# Side-chain requirements for a nanobody against a PqqD family protein

An interface that mixes acidic and hydrophobic side chains makes competing demands on a binder. Burying the hydrophobic groups is favorable, but stripping water from neighboring carboxylates is costly unless they find new polar partners. A largely helical site on a PqqD family protein from Lachnospiraceae poses this problem for a nanobody of 125 residues. All structures and binding effects described here are predicted by computation, and none is measured in the laboratory.

Target sequence, possibly one domain of the protein: MKRYQLRYAAGTYWLSDTNPEGSVIPRPLELNETATEIWKMLEDGKKTEEIAEIFSEGNEGQKKEIQHDIEQFIDQLRQNNIDI

Starting nanobody: QVQLQESGGGLVQAGGSLRLSCAASGRSVRLLIIGWFRQAPGKEREFVAAIEWYPGYTKYVDSVKGRFTISRDNSKNTVYLEMNSLKPEDTAVYYCGAQRFYNGDYYDESKYDYWGQGTQVTVSS

Predicted starting complex, target first:
Amino acid sequence: MKRYQLRYAAGTYWLSDTNPEGSVIPRPLELNETATEIWKMLEDGKKTEEIAEIFSEGNEGQKKEIQHDIEQFIDQLRQNNIDI
Amino acid sequence: QVQLQESGGGLVQAGGSLRLSCAASGRSVRLLIIGWFRQAPGKEREFVAAIEWYPGYTKYVDSVKGRFTISRDNSKNTVYLEMNSLKPEDTAVYYCGAQRFYNGDYYDESKYDYWGQGTQVTVSS
């Protein structure tokens, strides 16, 4: 079973740790549609560069900025005890 | 960072229509959540509608469902709020705001880091 489970409930998505490390149990993290789509790509093993390419839709000037935002999302996940 | 400019407000009779525009420029526009809020005199700013720029998912406050439509045009980096069947209680200054996709709460104005200057909508009886 995967450590992190994504569930749809109450009109939104929730990411939970089903096997937390240590004594502190993280609370489920709410994700919107965009964050959920990016989470699924990360869980599938896509690199941030690949995800940024998909979202850039051929706009080369946006790709680096999109990659940075995805990296900020990953940092936020880690601040919420979600290690990916 | 991100700059927002509203336009399209005005005076309209009840039952009429207006289309508001929110032009976005700056960094990583494609991963923004754009929200419309409104503030009537003497009231708190309230959520109206939001769109996740990509993939285009939308949310509305119940009082505007079926009357208002939020959409975006990627080629112009612009979000639209089409307002139909307008009522006097829709009278307010309408603001567009932006937040990064990972802030994650459409309804919480404190999560929106960027704001336009507002555009007045007045609906007469």
């Amino acid at each position: 079973m995967k450590r992190y489970q994504l569930r749809y409930a109450a009109g939104t998505y929730w990411l939970s740790d089903t096997n937390p490390e240590g004594s502190v149990i993280p609370r489920p993290l709410e994700l919107n549609e965009t964050a959920t789509e990016i989470w699924k790509m990360l869980e599938d093993g896509k690199k941030t560069e690949e995800i940024a390419e998909i979202f850039s839709e051929g706009n080369e000037g946006q790709k680096k900025e999109i990659q940075h935002d995805i990296e900020q999302f990953i940092d936020q996940l880690r601040q919420n005890n979600i290690d990916i | 960072q991100v700059q927002l400019q509203e336009s399209g407000g005005g005076l309209v009779q009840a039952g009429g229509s207006l289309r508001l525009s929110c032009a976005a420029s700056g960094r990583s526009v494609r991963l923004l959540i754009i929200g419309w809020f409104r503030q009537a005199p003497g009231k708190e700013r309230e959520f109206v509608a939001a769109i996740e720029w990509y993939p285009g998912y939308t949310k509305y406050v119940d009082s505007v469902k079926g009357r208002f439509t939020i959409s975006r045009d990627n080629s112009k980096n612009t979000v639209y709020l089409e307002m139909n069947s307008l009522k006097p209680e829709d009278t307010a200054v309408y603001y567009c705001g932006a937040q990064r996709f990972y802030n994650g709460d459409y309804y919480d104005e404190s999560k929106y880091d960027y704001w336009g200057q507002g555009t007045q909508v007045t609906v007469s009886s």

Numbering is sequential along each chain and follows no antibody scheme. Each round applies one or more swaps to the incumbent, the best nanobody so far.

## Round 1. Ser28 to Thr

Ser28, in the nanobody's CDR1 loop, hydrogen-bonds to the target's Asp69 and to the backbone of its Glu65. Swapping it for Thr is predicted to be highly beneficial for binding, and the variant becomes the incumbent.

Thr28 gives up the Asp69 bond, rests against target Gln62 and Glu65, and bonds to Glu65 through its own backbone. The nanobody's Arg27 loses its packing with Glu65, but its Arg30 gains target Phe55 and Ile66, and its Leu31 gains Ile38. The added methyl group probably settles the loop closer to these hydrophobic residues.

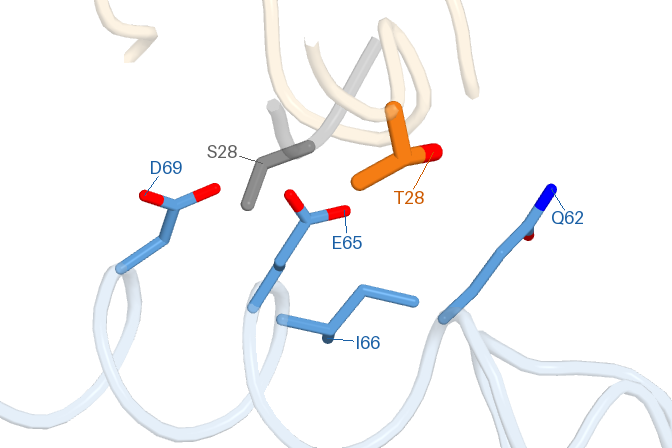
Ser28 to Thr beside Gln62, Glu65, Ile66 and Asp69, with the old side chain gray, the new one orange and target residues blue. These views use one predicted model apiece and draw its polar contacts as dashes; the text goes by what most predictions agree on, which may be fewer bonds.

## Round 2. Tyr54 to Arg

Tyr54 of CDR2 lies against target Glu37 and Phe55. With Arg in its place, the predicted change in binding is negligible, and the incumbent stands.

Arg54 keeps the Phe55 contact and forms salt bridges with target Glu37 and Glu57. These pairings may only repay the cost of desolvating the charges and losing the ring.

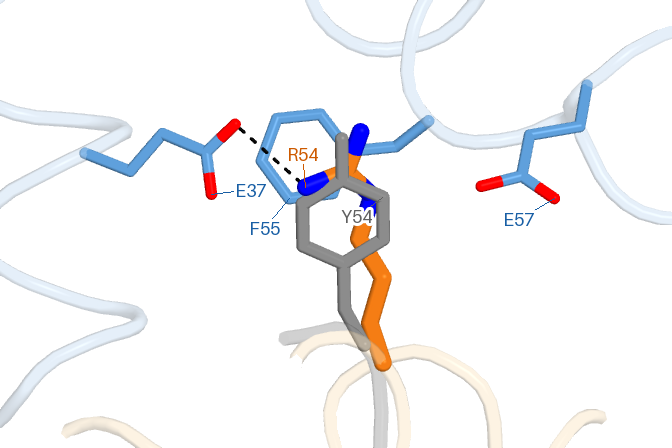
Tyr54 to Arg, with target Glu37, Phe55 and Glu57.

## Round 3. Tyr54 to Asn and Phe101 to Leu

Tyr54 again leaves target Glu37 and Phe55, this time together with a swap in CDR3. There, Phe101 sits among target Thr34, Ala35, Ile38, Asp69 and Phe73, with its backbone bonded to Asn32. The variant is dropped, as it is expected to bind far worse.

No reliable bound arrangement emerges. Replacing both rings with smaller groups plausibly removes too much buried surface, although neither swap can be blamed individually.

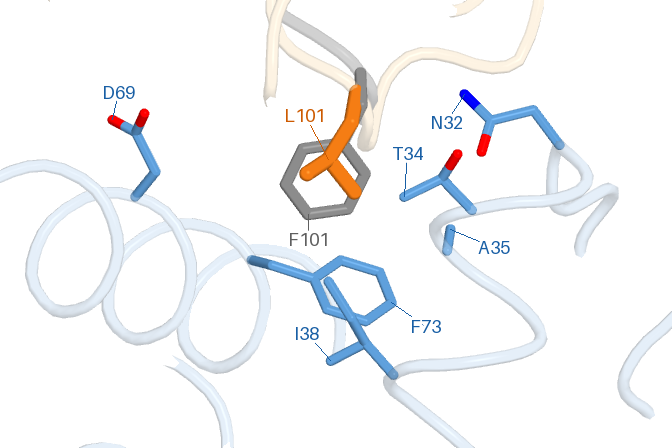
Phe101 to Leu, with target Asn32, Thr34, Ala35, Ile38, Asp69 and Phe73.

## Round 4. Gly26 to Pro and Tyr102 to Trp

Gly26 of CDR1 only grazes target Glu65, while Tyr102 of CDR3 covers Gln72, Phe73 and Gln76 and bonds to Gln76 through its backbone. Relative to the incumbent, the pair is likely to be severely detrimental to binding and is rejected.

Pro26 makes no lasting contact, and Trp102 retains target Gln72 and Phe73 but loses Gln76. Proline may strain CDR1, the larger indole may fit poorly, or both.

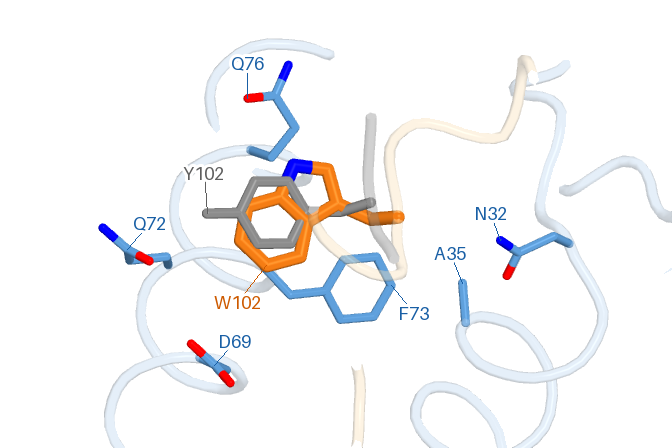
Tyr102 to Trp, with target residues including Gln72, Phe73 and Gln76.

## Round 5. Leu32 to Tyr and Ile33 to Val

In CDR1, Leu32 has no persistent partner, and Ile33 just reaches the target's Asn32. The computed effect of swapping both is an increase in binding, so this variant becomes the incumbent.

Tyr32 brushes target Asp69, and Val33 remains marginal. Elsewhere, the nanobody's Arg27 regains Glu65 and its Leu31 reaches Ile70, while its Arg30 loses packing with Phe55. The benefit may come indirectly through loop shape, and it cannot be assigned to either swap.

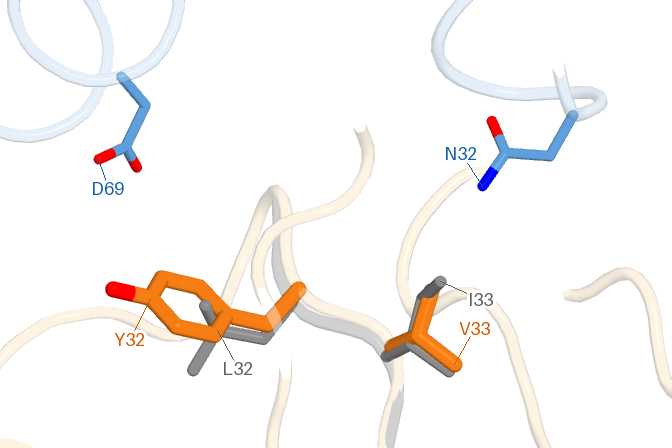
Leu32 to Tyr and Ile33 to Val, with target Asn32 and Asp69.

## Round 6. Glu109 to Pro

Glu109 lies in CDR3 and has no stable contact with the target. The Pro variant is discarded, with much weaker predicted binding.

Pro109 also stays clear of the target, yet distant contacts shift. The nanobody's Arg30 exchanges Ile66 and the Phe55 backbone for a bond to Gln62, and its Tyr54 leaves Glu37. Proline's restricted backbone may distort CDR3 and alter how the whole nanobody sits.

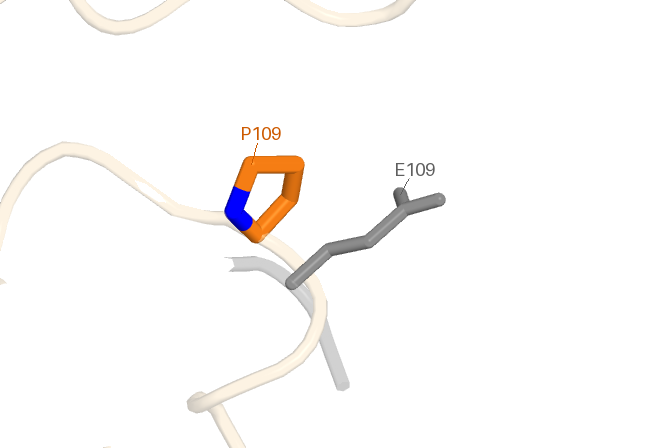
Glu109 to Pro, with no target residue near enough to be drawn.

## Round 7. Thr28 to Gln and Leu31 to Ala

Thr28 meets target Gln62 and Glu65, and Leu31 nestles among Ile38, Phe55, Ile66 and Ile70. These CDR1 swaps are likely to be very harmful to binding, and the incumbent is retained.

The complex cannot be modelled with confidence. Alanine is presumably too short to fill the hydrophobic patch, though the longer, more flexible Gln28 could also contribute.

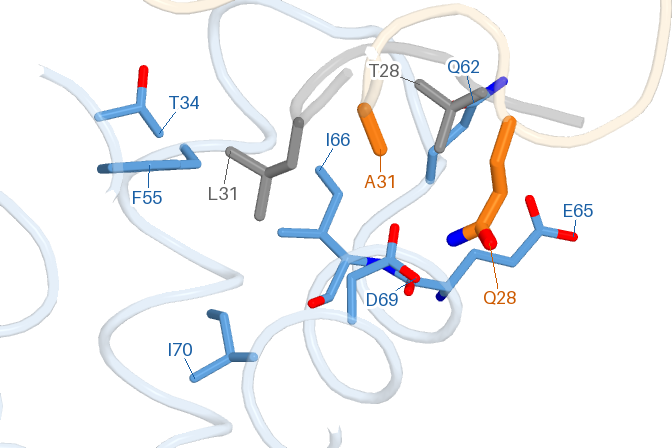
Thr28 to Gln and Leu31 to Ala, with target residues including Phe55, Gln62, Glu65, Ile66 and Ile70.

## Round 8. Tyr106 to Trp

Tyr106 of CDR3 makes only glancing contact with target Asn32. The predicted change on swapping it for Trp is a decrease in binding, so the swap is not kept.

Trp106 is equally peripheral, while the nanobody's Leu31 loses target Ile70. The extra bulk may nudge the loops, but the local contacts offer no clear explanation.

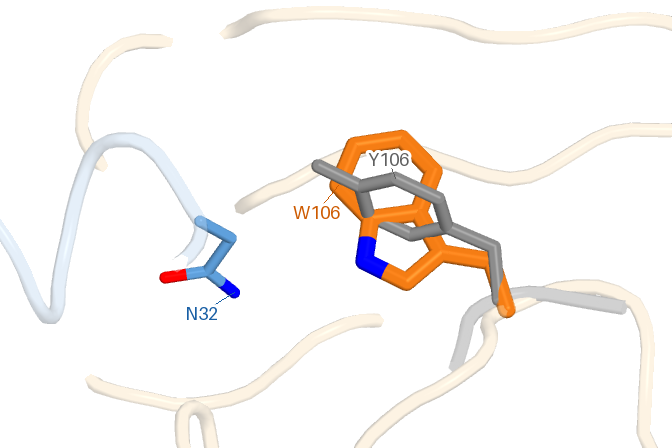
Tyr106 to Trp, near target Asn32.

## Round 9. Arg27 to Tyr and Arg30 to Asn

In CDR1, Arg27 leans on target Glu65 and forms a salt bridge with Asp69. Arg30 pairs with Glu57, touches Ile66 and bonds to the Phe55 backbone. The double variant is dropped because it is expected to bind far more weakly.

Tyr27 keeps only Glu65 and Asn30 only the backbone bond, while the nanobody's Thr28 detaches from Glu65 and its Leu31 from Ile70. Losing both salt bridges with no hydrophobic contact in return probably loosens the loop, but the swaps' shares are unresolved.

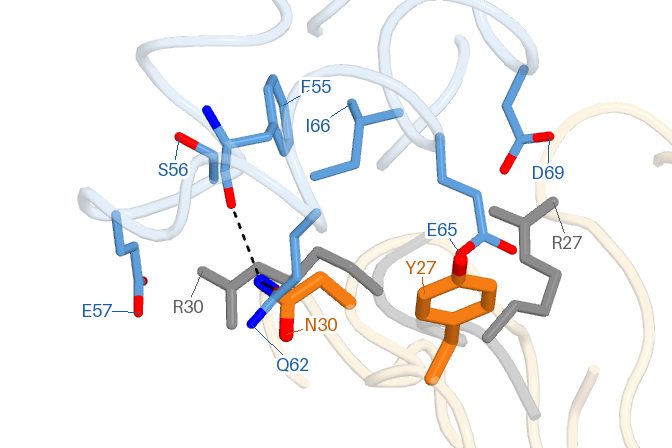
Arg27 to Tyr and Arg30 to Asn, with target residues including Phe55, Glu57, Glu65, Ile66 and Asp69.

## Round 10. Glu52 to Asp and Phe101 to Tyr

Glu52 of CDR2 lies along target Asn32 and Glu33, hydrogen-bonding to Thr34 and to the backbone of Glu33 and Thr34. Phe101 occupies the pocket between target Thr34 and Phe73. Together, the swaps are predicted to be strongly detrimental to binding and are set aside.

No dependable binding geometry is found. Aspartate may fall short of the hydrogen-bond donors, and the tyrosine hydroxyl may crowd the pocket. Either could account for the result.

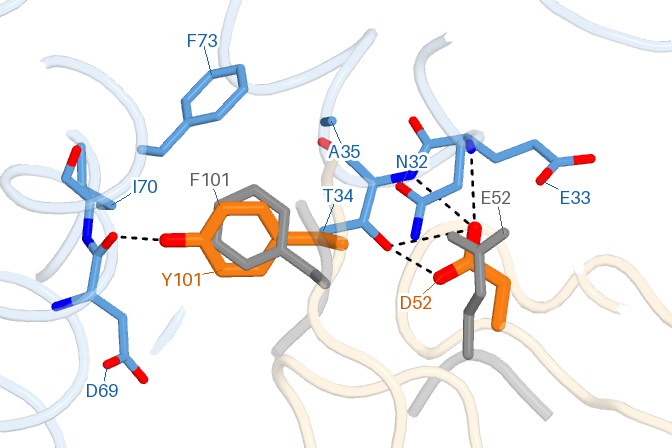
Glu52 to Asp and Phe101 to Tyr, with target residues including Asn32, Glu33, Thr34 and Phe73.

## Round 11. Tyr57 to Asn and Phe101 to Ile

Tyr57 of CDR2 rests on target Glu33, and Phe101 fills its pocket as before. The computed effect of this pair is reduced binding, which leaves the incumbent in place.

Asn57 scarcely reaches Glu33. Ile101 keeps target Thr34 and Phe73 but loses Ala35, Ile38, Asp69 and the backbone bond to Asn32. A branched side chain seems to fill the pocket less well than a flat ring, although the loss at position 57 may also matter.

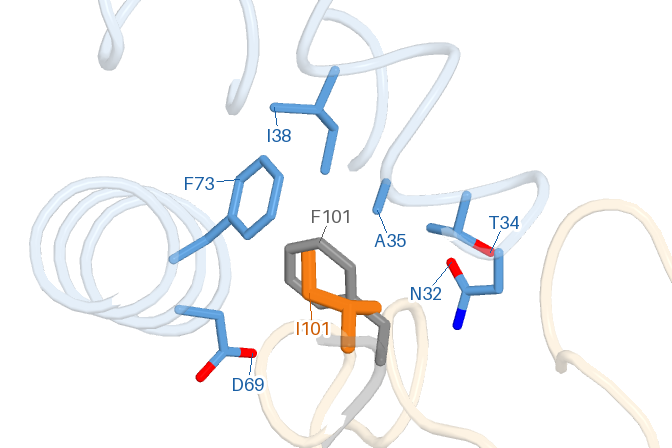
Phe101 to Ile, with target Asn32, Thr34, Ala35, Ile38, Asp69 and Phe73.

## Round 12. Arg30 to Ile

Arg30 still holds target Glu57, Ile66 and the Phe55 backbone. The Ile variant is kept as the new incumbent, with stronger predicted binding.

Ile30 surrenders the salt bridge and hydrogen bond and lies against target Phe55 and Ile66, while the nanobody's Leu31 loses Ile70. Covering hydrophobic surface appears to be worth more here than pairing charges. The polar Asn of round 9 gave up the same salt bridge without that compensation.

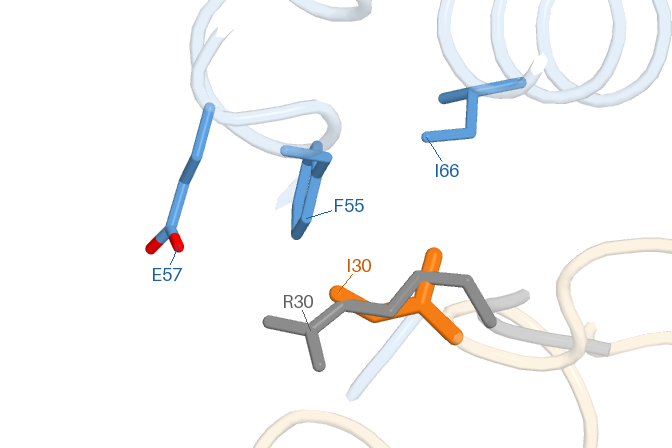
Arg30 to Ile, with target Phe55, Glu57 and Ile66.

## Round 13. Pro55 to Ser

Pro55 of CDR2 sits against target Glu33. Swapping it for Ser is likely to be neutral for binding, and the incumbent is unchanged.

Ser55 skims target Glu33 and Thr34, and the nanobody's Tyr54 trades its backbone bond to Thr34 for a packing contact. The proline ring therefore seems dispensable.

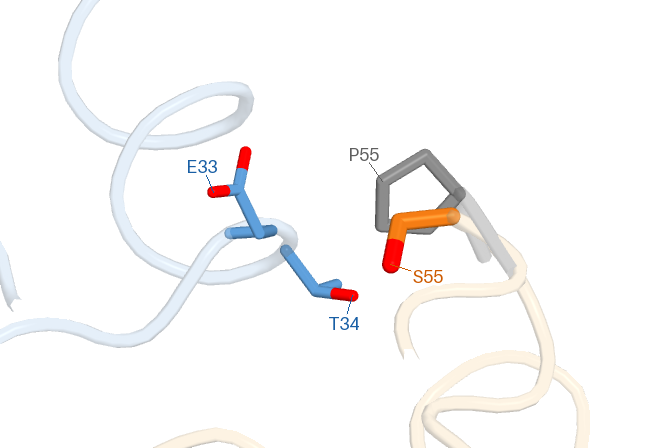
Pro55 to Ser, with target Glu33 and Thr34.

## Round 14. Glu52 to Tyr

Glu52, hydrogen-bonded to target Glu33 and Thr34, is now swapped alone. The predicted result is a decrease in binding, and Tyr is not adopted.

Tyr52 touches only target Asn32, and the hydrogen bonds disappear. The nanobody's Lys59 gains a salt bridge with Glu33, but its Leu31 trades Ile38 and Ile66 for Ile70, and its Phe101 loses Asp69. The original carboxylate probably holds the nanobody in register by accepting bonds from the target backbone.

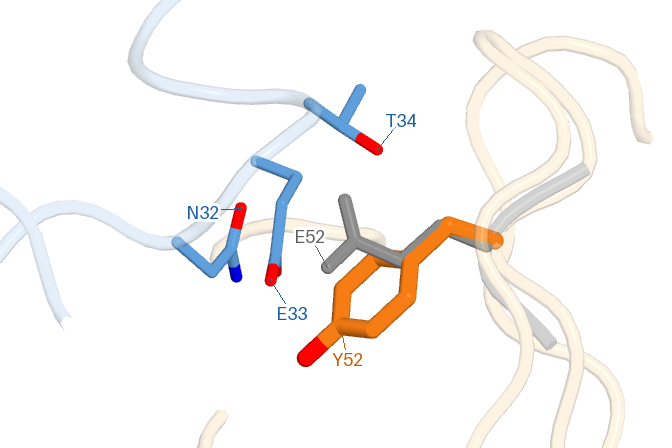
Glu52 to Tyr, with target Asn32, Glu33 and Thr34.

## Round 15. Tyr106 to Glu

Tyr106, at the fringe of target Asn32, is swapped for an acidic residue. The variant shows no appreciable gain or loss in predicted binding, so the incumbent stays.

Glu106 is just as marginal, and other contacts are unchanged. Taken with round 8, this suggests that the position needs no ring but may have limited room for a larger one.

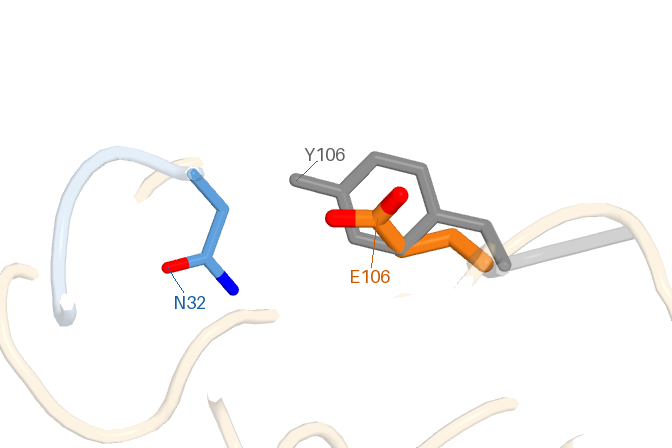
Tyr106 to Glu, near target Asn32.

## Round 16. Leu31 to Gly and Pro55 to Gly

Leu31 contacts target Ile38, Phe55 and Ile66, while Pro55 contacts Glu33. Removing both side chains is likely to be highly detrimental to binding, and the variant is rejected.

Gly31 merely brushes target Asp69, and Gly55 has no consistent partner. New polar links, from the nanobody's Lys59 to the Gly11 backbone and from its Arg100 to Asp69, do not compensate. Since Ser is tolerated at position 55, the loss of leucine is the likelier cause, though glycine could also loosen CDR2.

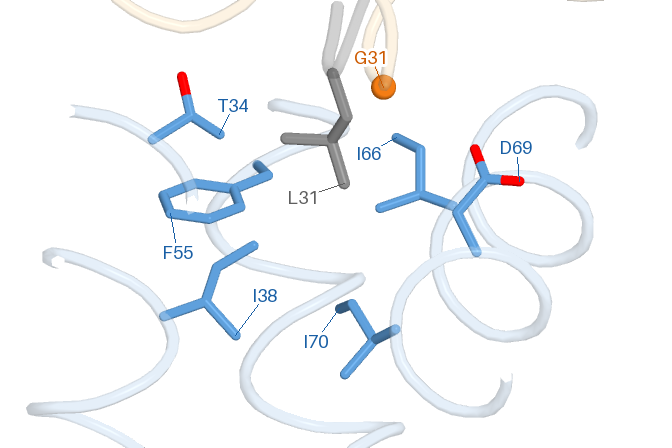
Leu31 to Gly, with target residues including Ile38, Phe55, Ile66 and Asp69.

## What the target asks of a binder

The best design is that of round 12, which carries Ser28 to Thr, Arg30 to Ile, Leu32 to Tyr and Ile33 to Val. It has a confidently modelled interface and is predicted to bind far better than the starting nanobody.

Final nanobody: QVQLQESGGGLVQAGGSLRLSCAASGRTVILYVIGWFRQAPGKEREFVAAIEWYPGYTKYVDSVKGRFTISRDNSKNTVYLEMNSLKPEDTAVYYCGAQRFYNGDYYDESKYDYWGQGTQVTVSS

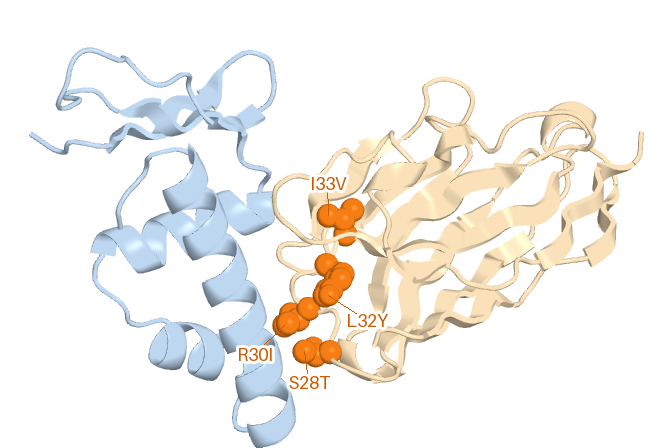
The final complex, with the target pale blue, the nanobody pale orange and side chains that differ from the start as orange spheres.

The predictions favor hydrophobic cover for the target's Ile38, Phe55 and Ile66, supplied by the nanobody's Ile30 and Leu31, with the compact Thr28 alongside and Tyr32 and Val33 in support. In CDR3, they favor Phe101 in the pocket beside target Phe73, and Tyr102 across Gln72, Phe73 and Gln76. The evidence for Leu31, Phe101 and Tyr102 comes only from paired swaps.

Polar groups appear most useful where they have specific partners, as the nanobody's Glu52 does at target Glu33 and Thr34 and, less certainly, its Arg27 at Asp69. Despite the site's acidity, added salt bridges bring no assured gain. The nanobody tolerates Arg at 54, Ser at 55 and Glu at 106. The predictions argue against shrinking the hydrophobic anchors, replacing Glu52, enlarging position 106 to Trp, or placing proline at 109.